# Reading an antibody's interface with a putative thioredoxin

The starting design is an antibody Fv whose loops rest against helices and loops of a putative thioredoxin from leotiomyceta.

Target: MSVETENAVLPPHIAHSHGPSTSDQALSTEKSQEALFARLTELVKEAPVTLFMKGTPKSPVCRFSRRIVRVLNDHKIMYSYFNVLSDEDVRVGLKAFGEWPTFPQLWVEGELVGGLDIVKEEFSSNPSFLNQHSREENTA

Starting design: VH: QVQLVQSGAEVKKPGASVKVSCKAFGYTFTDYIMHWVRQAPGQGLEWVGWIIPDDGDTNYAQKFQGRVTMTRDTSISTAYMELSRLRSDDTAVYYCARTENSEFYIDIWGQGTMVTVSS VL: DIQMTQSPSSVSASVGDRVTIACRASESIKRYLNWYQQRPGKAPQLLIYAASRLYSGVPSRFSGSGSGTDFTLTINSLQPEDFATYYCQQVYKMRRTFGGGTKLEIK

Predicted starting complex, target first:
Amino acid sequence: MSVETENAVLPPHIAHSHGPSTSDQALSTEKSQEALFARLTELVKEAPVTLFMKGTPKSPVCRFSRRIVRVLNDHKIMYSYFNVLSDEDVRVGLKAFGEWPTFPQLWVEGELVGGLDIVKEEFSSNPSFLNQHSREENTA
Amino acid sequence: QVQLVQSGAEVKKPGASVKVSCKAFGYTFTDYIMHWVRQAPGQGLEWVGWIIPDDGDTNYAQKFQGRVTMTRDTSISTAYMELSRLRSDDTAVYYCARTENSEFYIDIWGQGTMVTVSS
Amino acid sequence: DIQMTQSPSSVSASVGDRVTIACRASESIKRYLNWYQQRPGKAPQLLIYAASRLYSGVPSRFSGSGSGTDFTLTINSLQPEDFATYYCQQVYKMRRTFGGGTKLEIK
């Protein structure tokens, strides 16, 4: 369970997705889903802003992930990311957990904001959207 | 030209299954979400579910859980909806429809497929 | 699932009239509401998205407003081609839901 930070001046955290723990016998689907949702609860709260996307900010796999990365970068938002293609349980689980069917998904303070179109709409209609997560510039 | 072309009308008996196809033309099939929406005669629109053609993931309305299966064949740009254990109140026109540029809205609808369930 | 309630279920009006159709959500959906028009025997067509944004090619006599739970579609200067059924749809949650529809009839 790990996310990586984008747009930070600091080195990225060493964050990578491991496959789920080896489960030799899944006797209860409810038990497995409860464990997954507990993991997802921690994952969406690990950083203040997390982008769940297909690929990485440097190598987005789909055009929607590419576009939301551009939107966040243009607004200089500090965010962590998670490549959902690296962890199938997270990819499938987040759709049910967030009640949102697609990626990218932007989560802020543990709450889902939405995908590309919702994030674009929020920036368009609210100039202060995510300002508290904007990267402060050091005077160069 | 962007369009969705659905399979022809079906007449089924209660307890049977039906599989409706929806072939996409004029756009990259795997870049958009495919929805299925039905409309019983004289009734409103009812969302059945969606499939993401890129990875095959689905989500169904609670009412249809356990009776509907949505699949696709990306090699022929075709989505499918199968509804099992049919009842007379499943009689409806079934539409496929795609979501434009995100999950915000449906911009292209198929022509509809009438499924009639009668004994 | 989020319940979407439309009112009225039908309305009679004359060409040139202004018609207002309401849609209410059982919980806040912010501005994530669409309006569709369905002419008899045809598939629905998108009119309005994000509560108030006019879809490309839709005449400017259509407008949408609202946020949260209460939304309105307004048709100014009703035209003959506007006699149809209108549906709202929430797109805030992954399990989409439609309103029950409002049929607009010529008086």

Numbering runs sequentially along each chain, including the antibody's heavy (HC) and light (LC) chains. HC Ile33, Trp50, Ile52 and LC Met94 gather around the target's Glu99–Thr102 loop. HC aspartates form salt bridges with target Arg63, Arg91 and Lys95, while basic LC residues pair with target Glu99 and Glu121.

All structures and binding outcomes here are computational predictions, not measurements.

## HC p.Asp31Tyr

HC Asp31, in CDR-H1, forms a salt bridge with target Arg63. How would you describe the impact of tyrosine here on binding?

Prediction: Negative, most likely. No reliable pose emerges, but losing the charge pair is a plausible cause. The start remains the running best.

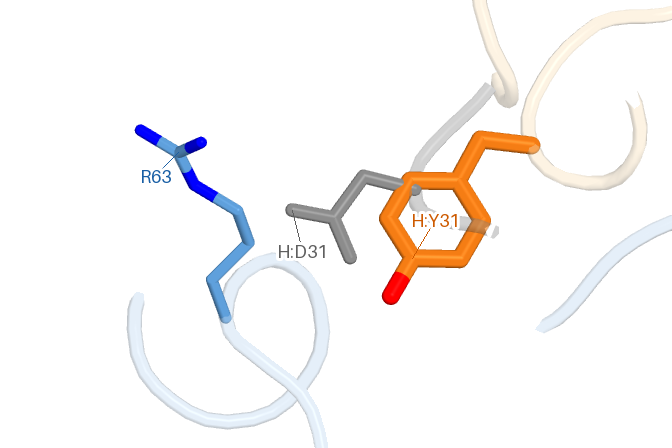
HC p.Asp31Tyr beside target Arg63, with the old side chain gray, the new one orange and target residues blue. Each close-up shows one of several predicted models, with close polar atoms joined by dashes; the discussion ignores those that don't recur across predictions.

## LC p.Val91Tyr and p.Met94Leu

In CDR-L3, Val91 grazes target Trp100, while Met94 lies against target Glu99, Trp100 and Pro101 and shares a backbone hydrogen bond with Glu99. Is this design a worse binder than the running best after both mutations?

Prediction: No, it should bind better, and both mutations carry forward. Leu94 keeps those contacts and adds target Lys95, while Tyr91 finds no consistent partner. The pose shifts too: HC Asp31 gains target Phe64, and HC Glu103 loses its hydrogen bond to target Thr102. Neither mutation can be credited alone.

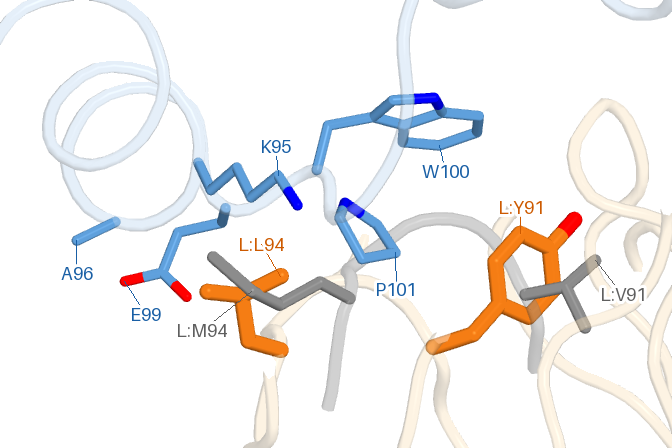
LC p.Val91Tyr and p.Met94Leu with target Lys95, Glu99, Trp100 and Pro101.

## HC p.Glu100Ser

HC Glu100, in CDR-H3, touches target Phe64 and sits near the similarly charged Asp117. Is binding preserved with serine?

Prediction: No, it is probably reduced. The new contacts are uncertain, but lost packing may outweigh any relief from repulsion.

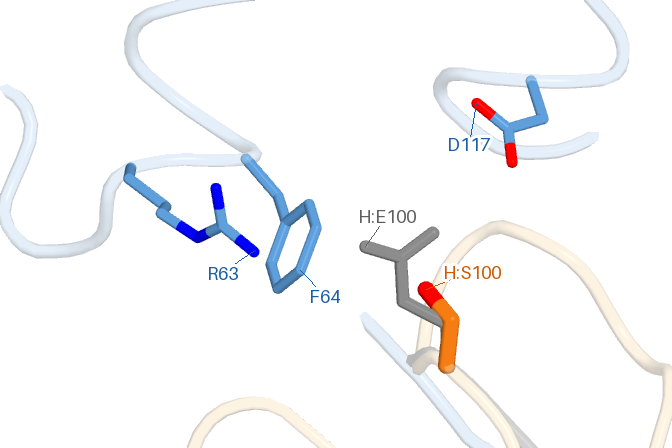
HC p.Glu100Ser with target Arg63, Phe64 and Asp117.

## HC p.Asp55Gly and LC p.Tyr32Ile

HC Asp55, in CDR-H2, pairs with target Arg91 and Lys95. LC Tyr32, in CDR-L1, has no stable target contact in the running best. Do these mutations make the antibody less sticky?

Prediction: Yes, it is expected to be far less sticky. Its placement is unresolved. Losing two salt bridges could explain the drop, though the mutations' effects cannot be separated.

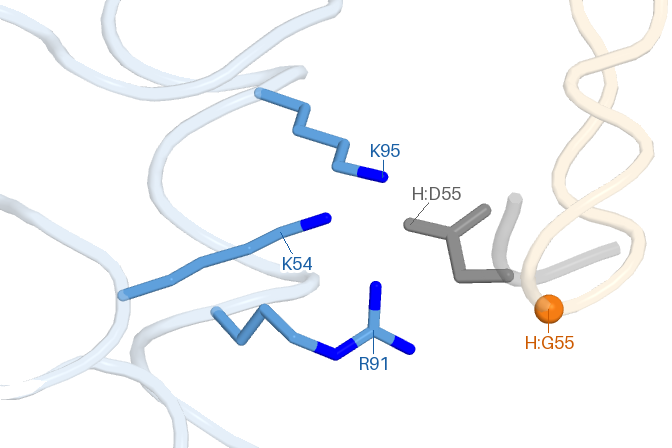
HC p.Asp55Gly with target Lys54, Arg91 and Lys95.

## HC p.Asn101Tyr

HC Asn101, in CDR-H3, nestles against target Phe64 and Thr102, with a backbone hydrogen bond to the latter. What's the likely effect of tyrosine?

Prediction: Likely a large loss in binding. There is no dependable pose, but the ring may be too bulky for this spot.

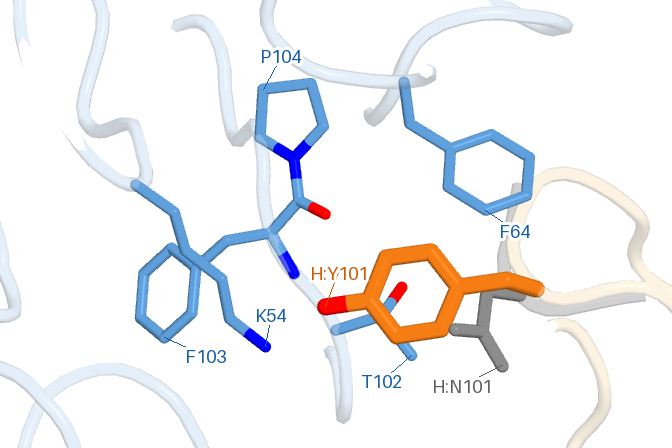
HC p.Asn101Tyr laid onto the earlier design's pose, with target Lys54, Phe64 and Thr102.

## LC p.Leu94Tyr

LC Leu94 contacts target Lys95, Glu99, Trp100 and Pro101. How would you describe the impact of an aromatic replacement?

Prediction: Negative, most likely. Tyrosine cannot be placed with confidence, and its long, rigid ring may fit this loop poorly.

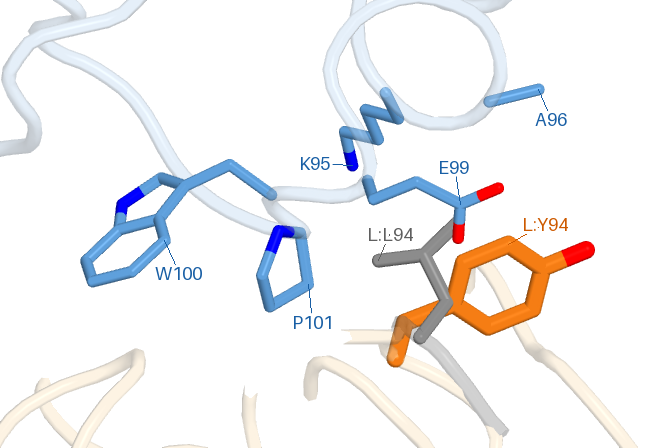
LC p.Leu94Tyr laid onto the earlier design's pose, with target Lys95 and Glu99–Pro101.

## LC p.Arg31Lys

LC Arg31, in CDR-L1, pairs with target Glu121 in the start but lacks a lasting partner in the running best. Is the lysine design a worse binder?

Prediction: No, it should bind about the same. Lysine only brushes target Glu122, suggesting that either positive side chain serves at this margin. The running best keeps arginine.

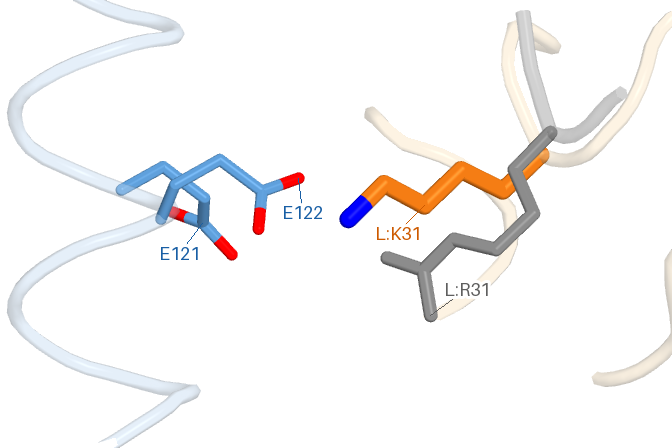
LC p.Arg31Lys with target Glu121 and Glu122.

## LC p.Leu94Ile

LC Leu94 lies along target Glu99–Pro101, with a backbone hydrogen bond to Glu99. Is binding preserved with its isomer, isoleucine?

Prediction: No, modelled binding is greatly reduced, and the pose is uncertain. Since size is unchanged, shape probably matters: isoleucine branches closer to the backbone and may crowd the loop.

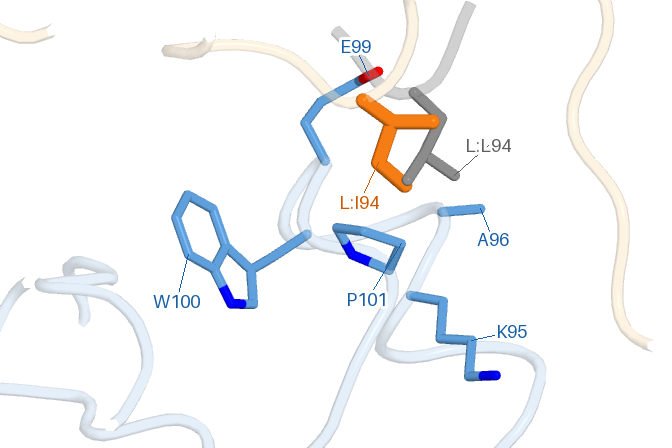
LC p.Leu94Ile with target Lys95 and Glu99–Pro101.

## HC p.Asn101Leu

HC Asn101 carries a polar amide and touches target Phe64 and Thr102. Does nonpolar leucine make the antibody less sticky?

Prediction: Yes, it is computed to be less sticky. Leucine retains both contacts and the backbone hydrogen bond, so these do not explain the loss. Together with tyrosine's result, this suggests a preference for a compact, polar residue.

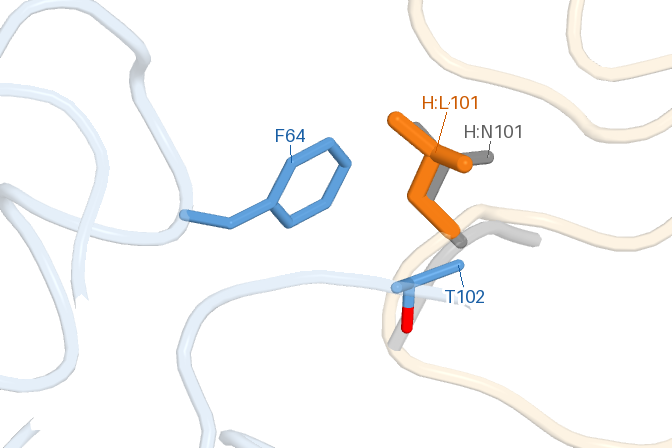
HC p.Asn101Leu with target Phe64 and Thr102.

## HC p.Asp57Val

HC Asp57, in CDR-H2, forms salt bridges with Arg91 and Lys95 on a target helix. What's the likely effect of valine?

Prediction: Likely a steep loss in binding. No trustworthy pose results, but valine has no charge to offer this basic patch, which probably accounts for the cost.

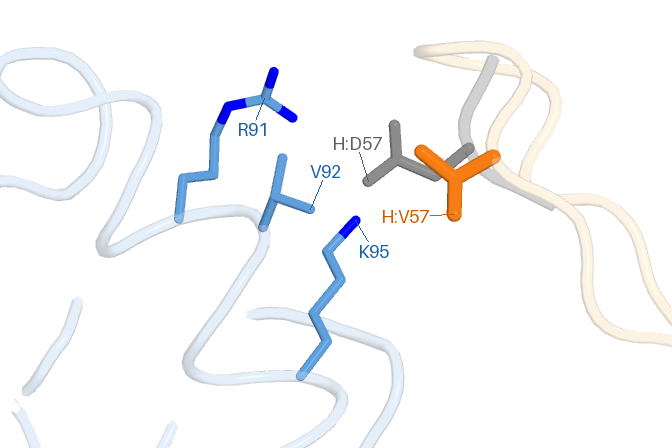
HC p.Asp57Val with target Arg91, Val92 and Lys95.

## LC p.Leu94Gln

LC Leu94 presents a nonpolar surface to target Lys95 and Glu99–Pro101. How would you describe the impact of glutamine?

Prediction: Strongly negative, most likely. Its contacts are unclear, but a polar amide may suit the tryptophan and proline rings poorly. Both shape and hydrophobicity seem to count here.

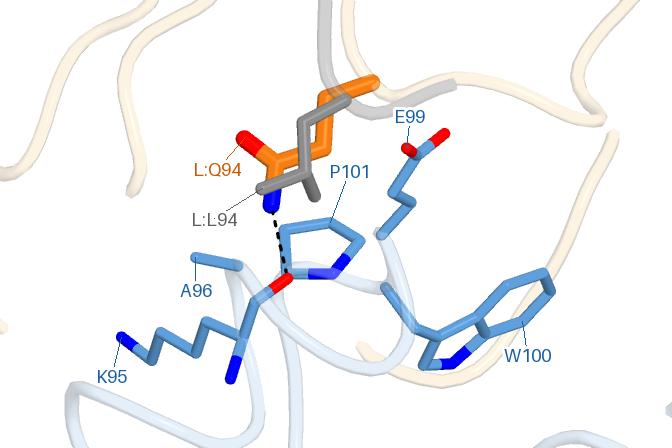
LC p.Leu94Gln with target Lys95 and Glu99–Pro101.

## HC p.Asp54Arg

HC Asp54, in CDR-H2, makes a salt bridge with target Lys54. Is the arginine design a worse binder than the running best?

Prediction: Yes, it is expected to bind far worse. The geometry is unsettled, but reversing the charge presumably turns attraction into repulsion.

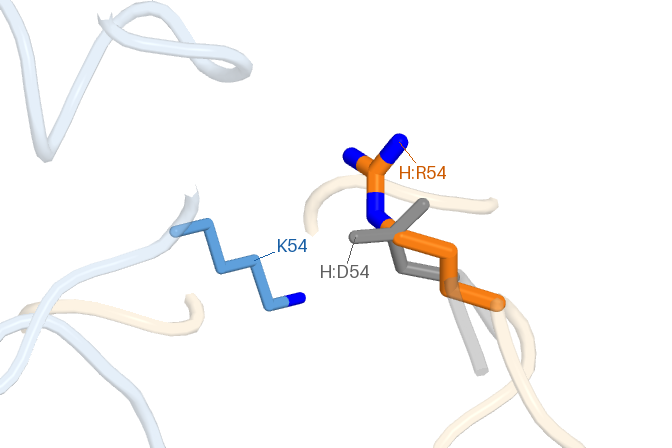
HC p.Asp54Arg with target Lys54.

## HC p.Glu103Ser

HC Glu103, in CDR-H3, lies against target Asp117 in the running best. Is binding preserved with serine?

Prediction: Preserved and greatly improved in the model, making this the running best. Ser103 only skims target Trp100 and Asp117, while neighbouring HC Ser102 trades packing against Asp117 for a backbone-to-backbone hydrogen bond with it. Removing one of two adjacent negative charges probably lets the loop settle.

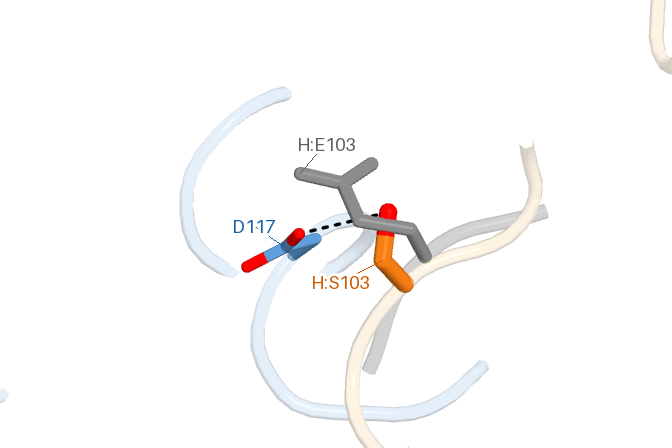
HC p.Glu103Ser with target Asp117.

## HC p.Phe104Thr

HC Phe104, in CDR-H3, leans on target Trp100 and Ile118. Does threonine make the antibody less sticky?

Prediction: No, it is expected to be stickier, and the mutation carries forward. Thr104 keeps Trp100 but gives up Ile118. The contacts do not explain the gain, though a smaller residue may ease crowding.

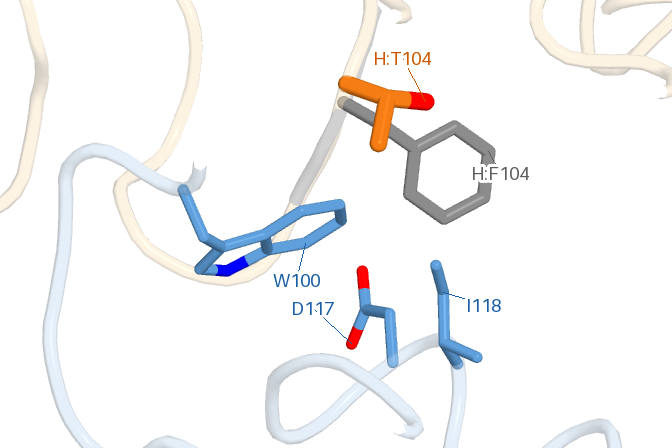
HC p.Phe104Thr with target Trp100, Asp117 and Ile118.

## HC p.Ser102Lys

HC Ser102, in CDR-H3, touches target Phe64 and Leu116 and hydrogen-bonds to Asp117. What's the likely effect of lysine?

Prediction: Likely a large loss in binding. Lysine retains only Phe64. HC Glu100 also loses target Arg63 and Phe64, and HC Asn101 loses its hydrogen bond to target Thr102. The long side chain appears to dislodge the loop.

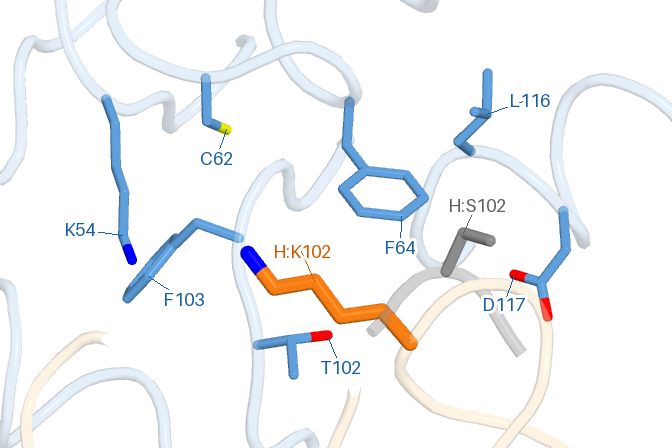
HC p.Ser102Lys with target Phe64, Thr102, Leu116 and Asp117.

## HC p.Ser102Leu

Besides bonding to target Asp117, HC Ser102 has two hydrophobic target neighbours, Phe64 and Leu116. How would you describe the impact of leucine?

Prediction: Strongly negative, most likely. No clear pose is found. Like lysine, leucine adds bulk and removes the hydroxyl, suggesting a tight site suited to a small hydrogen-bonding residue.

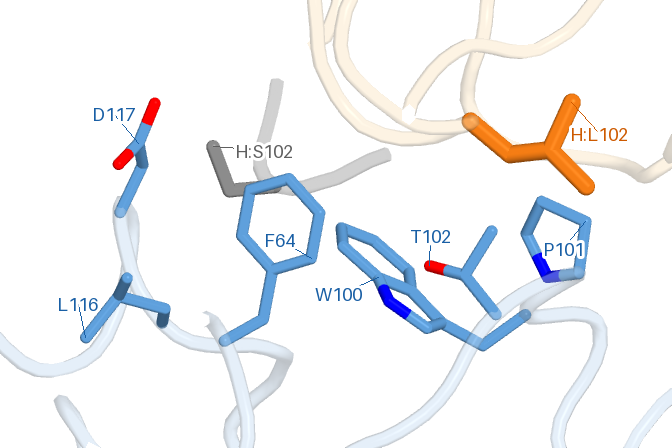
HC p.Ser102Leu laid onto the earlier design's pose, with target Phe64, Leu116 and Asp117.

## The final design

The overall best combines LC p.Val91Tyr and p.Met94Leu with HC p.Glu103Ser and p.Phe104Thr. It is predicted to bind far better than the start, with a confidently modelled interface.

Final design: VH: QVQLVQSGAEVKKPGASVKVSCKAFGYTFTDYIMHWVRQAPGQGLEWVGWIIPDDGDTNYAQKFQGRVTMTRDTSISTAYMELSRLRSDDTAVYYCARTENSSTYIDIWGQGTMVTVSS VL: DIQMTQSPSSVSASVGDRVTIACRASESIKRYLNWYQQRPGKAPQLLIYAASRLYSGVPSRFSGSGSGTDFTLTINSLQPEDFATYYCQQYYKLRRTFGGGTKLEIK

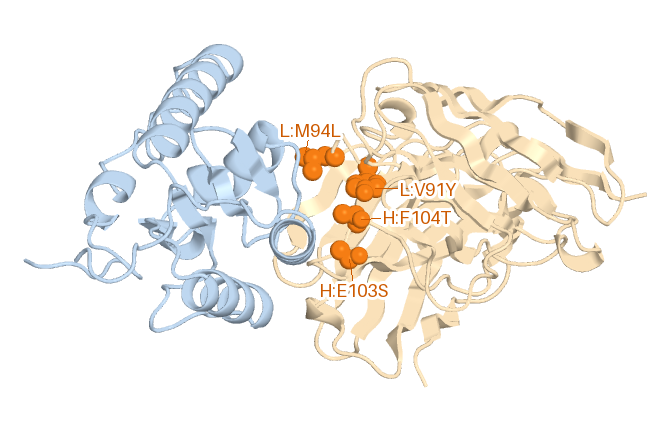
The whole final complex, with the target pale blue, the antibody pale orange and side chains that differ from the start as orange spheres.

## What this target wants

The predictions favor acidic side chains facing the target's basic residues: HC Asp31 and Glu100 at Arg63, HC Asp54 at Lys54, and HC Asp55 and Asp57 at Arg91 and Lys95.

Over the target's Glu99–Thr102 loop, they favor well-fitted nonpolar packing. HC Ile33, Trp50, Ile52 and LC Leu94 surround target Pro101, while LC Lys93 pairs with target Glu99. At LC position 94, leucine is preferred to tyrosine, isoleucine or glutamine.

In CDR-H3, they favor compact polar residues: HC Asn101 at target Phe64 and Thr102, HC Ser102 and Ser103 by target Asp117, and HC Thr104 at target Trp100. They argue against larger side chains at HC positions 101 and 102, glutamate at HC position 103, and removing or reversing the HC charges that form salt bridges.